# Interface swaps in an antibody Fv against Cas2

The starting design is an antibody Fv that sits on a helix and the neighbouring loops of the bacterial CRISPR-associated endoribonuclease Cas2.

Target: MGERRWYLVSYDVRDPKRWRKVYERVKGNAERVQFSVFRMYCTKTDLEQLRFDLAKLMTSEDDLLVIHLCPGCARRVVDTSTKTSWDEERKRIEIL

Starting design: VH: QVQLQESGPGLVKPSETLSLTCTVSGFLYEEDLLHWVRQAPGKGLEWLGVINLDELTLYNTPFTSRLTISVDTSKNQFSLKLSSVTAADTAVYYCARDTVLYEYHWGQGTLVTVSS VL: EIVLTQSPDFQSVTPKEKVTITCRASQSVGTNLHWYQQKPDQSPKLLIKHASELLSGIPSRFSGSGSGTDFTLTINSLEAEDAATYYCQQDDDDEDTFGQGTKLEIK

Numbering is sequential along each chain rather than by an antibody scheme. Binder residues are marked VH or VL, and unmarked residues belong to Cas2.

CDR-H1 lies across Trp19, Arg20 and Tyr23 and reaches Arg32 and Phe35, while CDR-H2 gathers around Pro16. CDR-H3 meets Arg20, and the acidic CDR-L3 faces Lys17.

All structures and binding effects here are computed predictions, and experiments might show something different. Each mutant is compared with the parent, meaning the best design so far.

1. VH D54L is predicted to bind more tightly. The aspartate in CDR-H2 has no stable contact with Cas2, whereas leucine rests against Trp19 and Phe35. Covering these aromatic rings probably suits a nonpolar side chain better than a carboxylate, which prefers water. VH Leu58 also gains contact with Lys17, and this mutant becomes the parent.

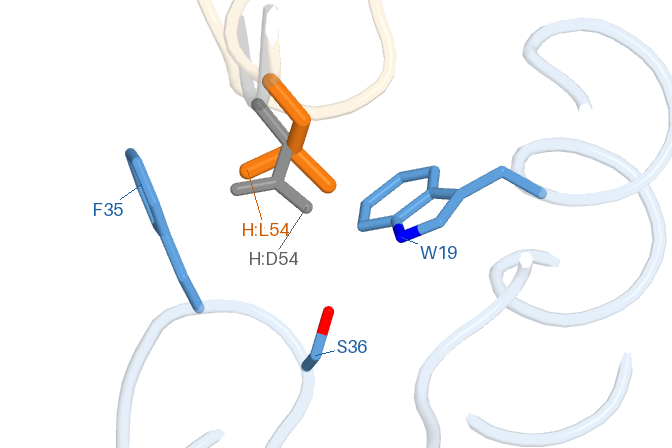
VH D54L beside Trp19, Phe35 and Ser36, with the old side chain in gray, the new one in orange and target residues in blue. In every panel, a dashed line is a polar contact in that particular model; the text goes by what most predictions agree on, which may be fewer bonds.

2. With VL D96M, predicted binding is far weaker. The aspartate in CDR-L3 forms a salt bridge with Lys17, and the mutant cannot be placed reliably on Cas2. Methionine offers the lysine no countercharge, which suggests that this ion pair helps anchor VL. The aspartate stays.

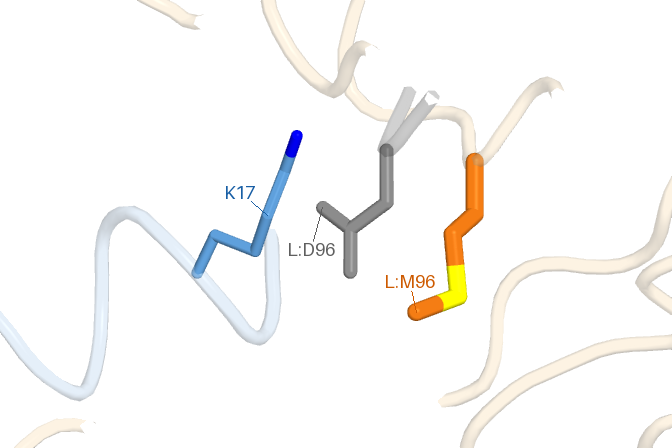
VL D96M next to Lys17 of the target.

3. The conservative swap VH D98E is predicted to bind more weakly and is dropped. Glutamate keeps both the salt bridge and the backbone hydrogen bond to Arg20, and even adds packing against it. However, VL Asp91 loses its backbone hydrogen bond to Lys17. Making room for an extra methylene in CDR-H3 may shift the fit elsewhere, so the same charge does not guarantee the same result.

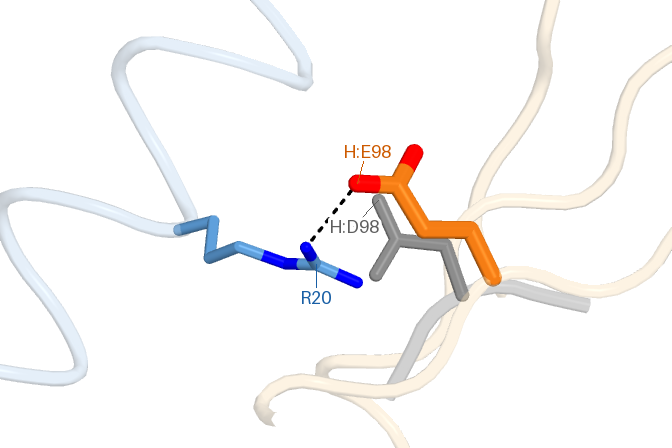
VH D98E alongside Arg20 of the target.

4. Combining VH L56F with VH D98Y gives a mutant expected to bind far more weakly, and neither swap is kept. In the parent, VH Leu56 nestles among Arg14, Pro16 and Trp19, while VH Asp98 pairs with Arg20. No dependable structure emerges for the mutant complex. Tyrosine cannot supply the salt bridge and phenylalanine may crowd its site, but their effects cannot be separated.

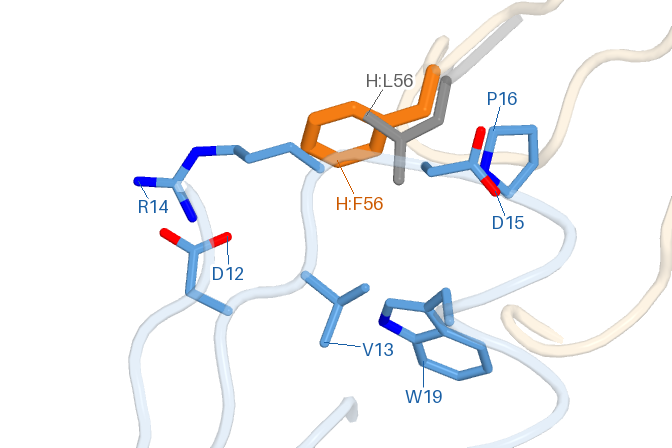
VH L56F overlaid on the parent's pose, near target residues including Arg14, Pro16 and Trp19.

5. The mutant carrying VH L58Q and VH V100A is predicted to bind more tightly. VH Leu58 lies against Asp15, Pro16 and Lys17; glutamine keeps the Pro16 contact and hydrogen-bonds to Asp15. In CDR-H3, alanine largely gives up the valine's contact with Arg20 and Glu24. Elsewhere, VH Glu31 loses a hydrogen bond to Tyr23 and settles against Arg20, and VH Leu33 reaches Lys17. Less hydrophobic bulk beside charged residues may help, though neither swap is tested alone. Both carry forward.

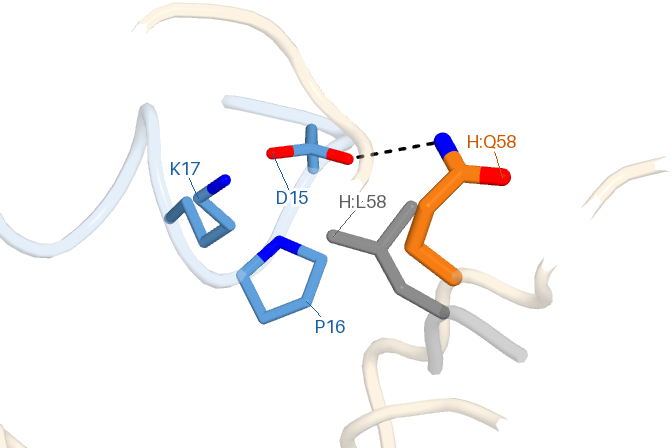
VH L58Q with Asp15, Pro16 and Lys17 of Cas2.

6. VH D98P is predicted to bind far more weakly, so the parent stands. The mutant has no trustworthy placement on the target. Proline removes the charge that pairs with Arg20 and constrains the main chain, which could also disturb the backbone hydrogen bond to that arginine.

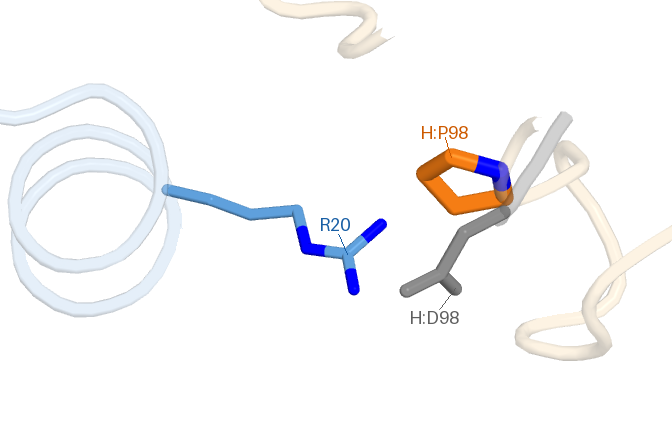
VH D98P superimposed on the parent's pose beside target Arg20.

7. Together, VH L33R and VH L54I greatly weaken predicted binding and are discarded. In the parent, VH Leu33 touches Pro16, Lys17 and Arg20, and VH Leu54 lies on Trp19. How the mutant would sit is uncertain. An arginine placed between basic target residues is a plausible cause, although the altered branching of isoleucine may contribute.

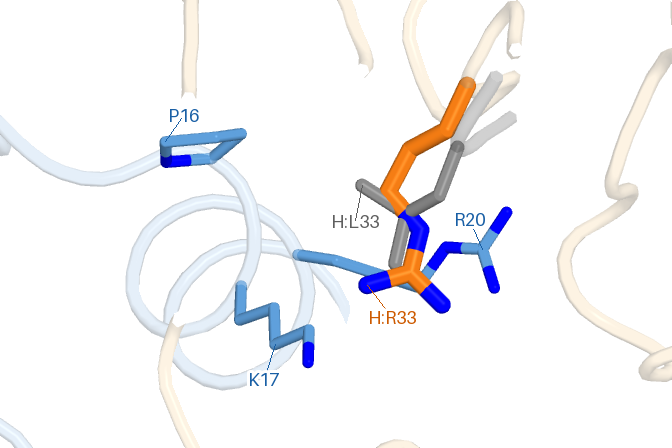
VH L33R among Pro16, Lys17 and Arg20 of the target.

8. VL D92Y leaves predicted binding about the same. Aspartate and tyrosine both make a backbone hydrogen bond to Lys21, which suggests that the side chain matters little here. VL Glu95 loses its backbone hydrogen bond to Lys17 at no evident cost. The swap is not adopted.

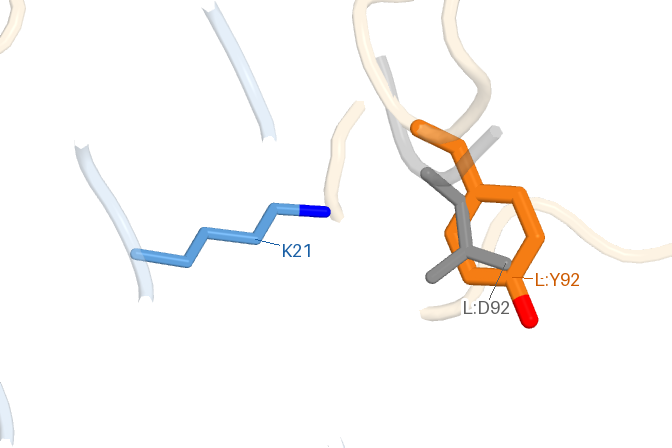
VL D92Y near Lys21 of Cas2.

9. With VL D91I and VL D94H, the Fv is predicted to bind far more tightly. VL Ile91 preserves the backbone hydrogen bond to Lys17. VL Asp94 has a salt bridge to Arg18 in the parent but also sits close to the like-charged Asp15, whereas histidine only grazes Asp15 and Lys17. Relief of that repulsion may outweigh losing the salt bridge and the backbone hydrogen bond between VH Glu31 and Arg20. Either swap could account for the gain, and both enter the parent.

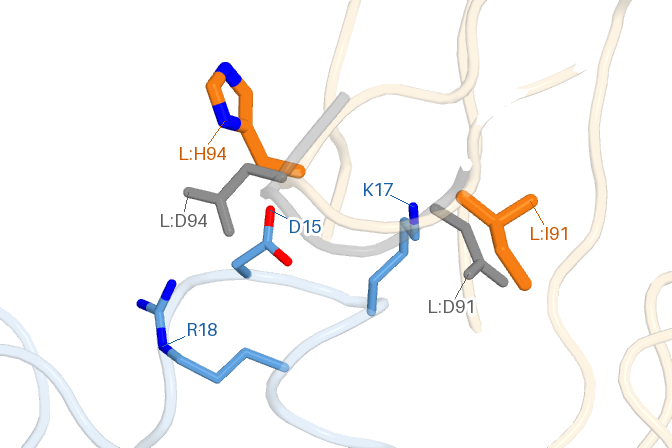
VL D91I and VL D94H with target residues Asp15, Lys17 and Arg18.

10. A mutant with VH L33Y and VH Y102G is expected to bind far more weakly and is set aside. Its position on Cas2 is unresolved. Tyrosine may be too large for the space VH Leu33 fills against Pro16, Lys17 and Arg20. Meanwhile, glycine removes the VH Tyr102 side chain, which lies against Arg20 and Glu24 and hydrogen-bonds to the latter. Either could be costly.

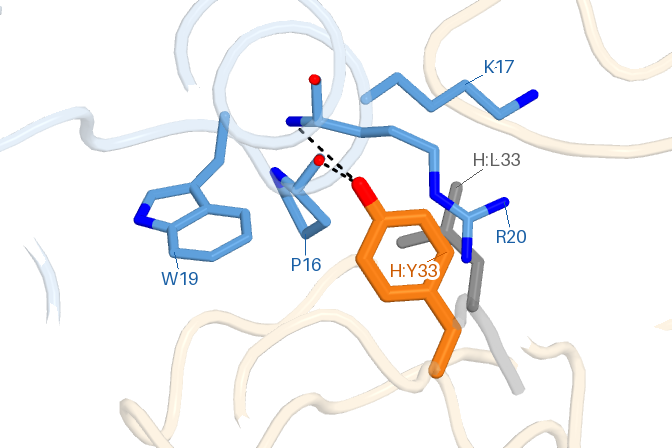
VH L33Y beside Pro16, Lys17, Trp19 and Arg20 of Cas2.

11. VH L53I plus VL D93Y is predicted to bind about as tightly as the parent. Isoleucine makes fuller contact with Phe35, which leucine only brushes, and tyrosine retains the aspartate's backbone hydrogen bond to Lys17. The bond between VL Glu95 and Lys17 is lost. These changes may be minor or may cancel, and neither swap is retained.

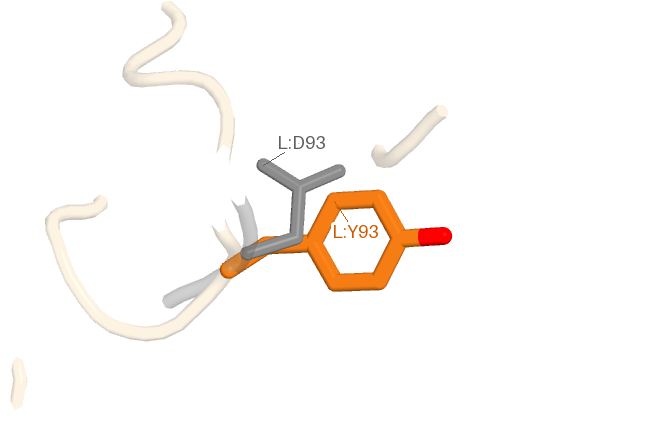
VL D93Y, with no target residue near enough to be drawn.

12. VH Q58K makes little difference to predicted binding, and glutamine stays. Lysine still rests on Pro16 but loses the hydrogen bond to Asp15 and forms no salt bridge in its place. That hydrogen bond therefore seems dispensable, a reason not to credit it alone for the gain in mutant 5.

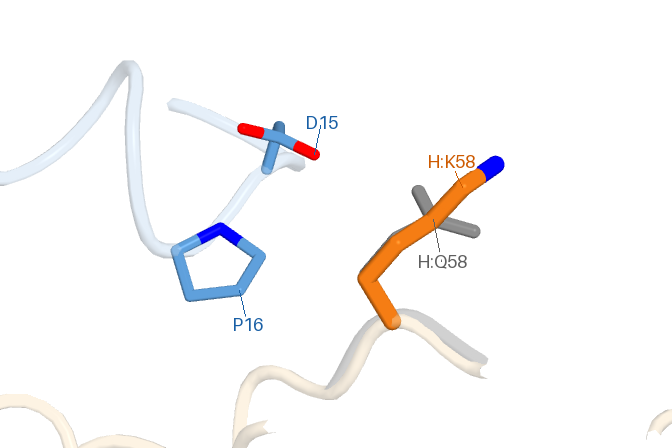
VH Q58K next to target Asp15 and Pro16.

13. Pairing VH L33I with VH Y102R weakens predicted binding, so the parent is unchanged. Isoleucine keeps contact with Lys17 and Arg20 but loses Pro16, which VH Val50 now touches. Arginine replaces the tyrosine's hydrogen bond to Glu24 with a salt bridge, yet brings positive charge close to Arg20. VH Glu30 also loses a hydrogen bond to Tyr23. The repulsion, the altered packing or both may outweigh the new ion pair.

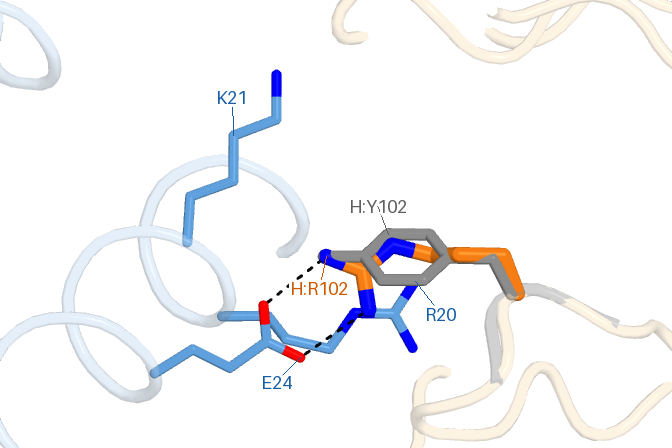
VH Y102R with Arg20, Lys21 and Glu24 of the target.

14. VH E30Y with VH Y102M is predicted to bind more weakly and is not carried forward. Like the glutamate, VH Tyr30 lies against Trp19, Tyr23, Arg32 and Phe35, but the salt bridge to Arg32 becomes a hydrogen bond and the bond to Tyr23 disappears. Methionine loses Glu24 and scarcely reaches Arg20. VH Glu31 gains a salt bridge with Lys27 while nearing the like-charged Glu24. Poorer polar pairing at either swapped site could explain the result.

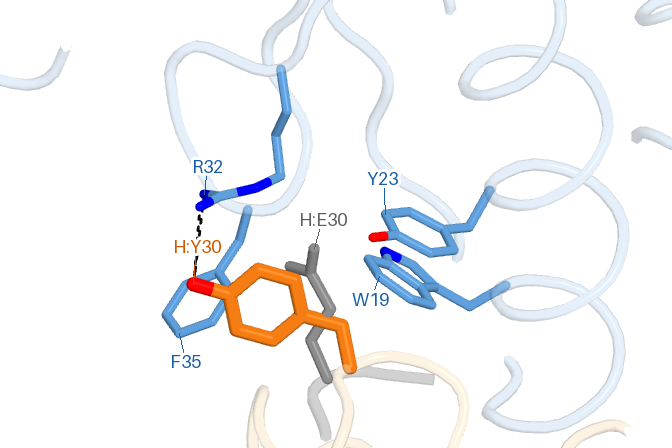
VH E30Y against Trp19, Tyr23, Arg32 and Phe35 of Cas2.

15. For VH E31L, predicted binding is far weaker, and the glutamate is kept. Leucine maintains contact with Arg20 and Tyr23 and adds a backbone hydrogen bond to Arg20, while neighbouring VH Glu30 comes away from Trp19. These contacts do not explain so large a drop. Loss of negative charge near a basic surface is one possibility.

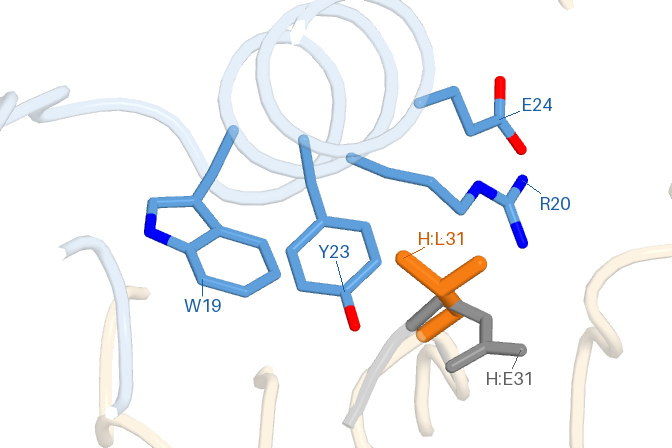
VH E31L near target residues Trp19, Arg20, Tyr23 and Glu24.

16. The VH N52W mutant is expected to bind far more weakly and is dropped. The small asparagine sits directly against Pro16, and with tryptophan no convincing bound arrangement is found. The indole is probably too bulky for this close approach between CDR-H2 and the start of the target helix.

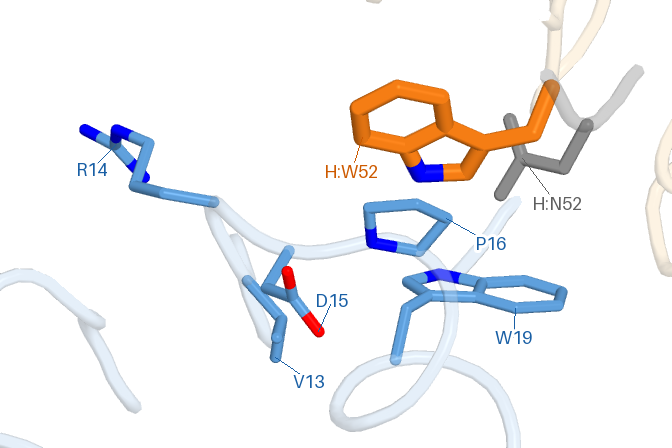
VH N52W with Val13, Arg14, Asp15, Pro16 and Trp19 of Cas2.

17. VH L33Y combined with VL H94Y is predicted to bind far more weakly, leaving the parent in place. The complex cannot be modelled with confidence. VL His94 only skims Asp15 and Lys17, whereas VH Leu33 is pressed against the helix. Because mutant 10 shares VH L33Y and fares similarly, crowding there is the likelier cause, although that swap is never tested alone.

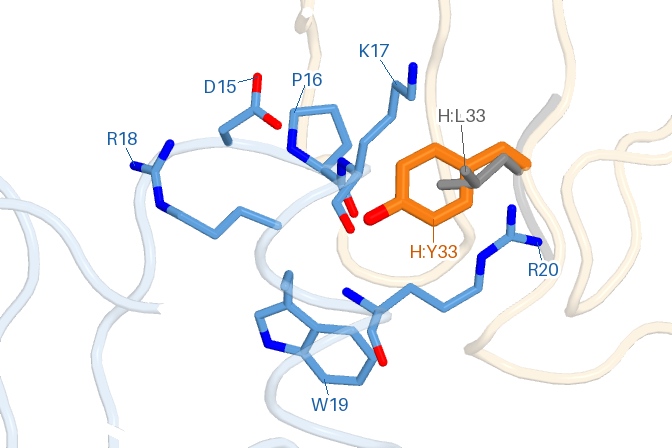
VH L33Y laid onto the parent's pose, beside the target stretch from Asp15 to Arg20.

The best design overall is mutant 9, which carries VH D54L, L58Q and V100A together with VL D91I and D94H. It is predicted to bind far more tightly than the starting design, and its interface is modelled with confidence.

Final design: VH: QVQLQESGPGLVKPSETLSLTCTVSGFLYEEDLLHWVRQAPGKGLEWLGVINLLELTQYNTPFTSRLTISVDTSKNQFSLKLSSVTAADTAVYYCARDTALYEYHWGQGTLVTVSS VL: EIVLTQSPDFQSVTPKEKVTITCRASQSVGTNLHWYQQKPDQSPKLLIKHASELLSGIPSRFSGSGSGTDFTLTINSLEAEDAATYYCQQIDDHEDTFGQGTKLEIK

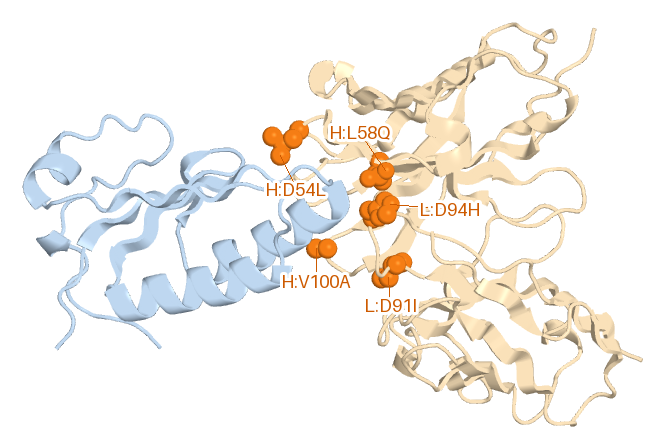
The whole final complex, with Cas2 in pale blue, the Fv in pale orange and side chains that differ from the start as orange spheres.

On this face of Cas2, the predictions favor acidic partners for the basic residues: VL Asp96 for Lys17, VH Asp98 for Arg20, where even glutamate does less well, and probably VH Glu30 for Arg32. They also prefer glutamate to leucine at VH 31. Around Pro16, Trp19 and Phe35 they favor modestly sized side chains, namely leucine at VH 54, asparagine at VH 52 and, judging only from paired swaps, leucine at VH 33 and 56. Paired swaps likewise support tyrosine at VH 102, spanning Arg20 and Glu24.

There is more freedom at VH 58, which accepts glutamine or lysine, and at VL 91 to 93, where backbone hydrogen bonds survive changes of side chain. The predictions favor uncharged residues at VL 91 and 94 taken together, and designs that avoid acid beside Asp15, positive charge beside Lys17 or Arg20, bulky rings against Pro16, and loss of the aspartates that form salt bridges to the helix.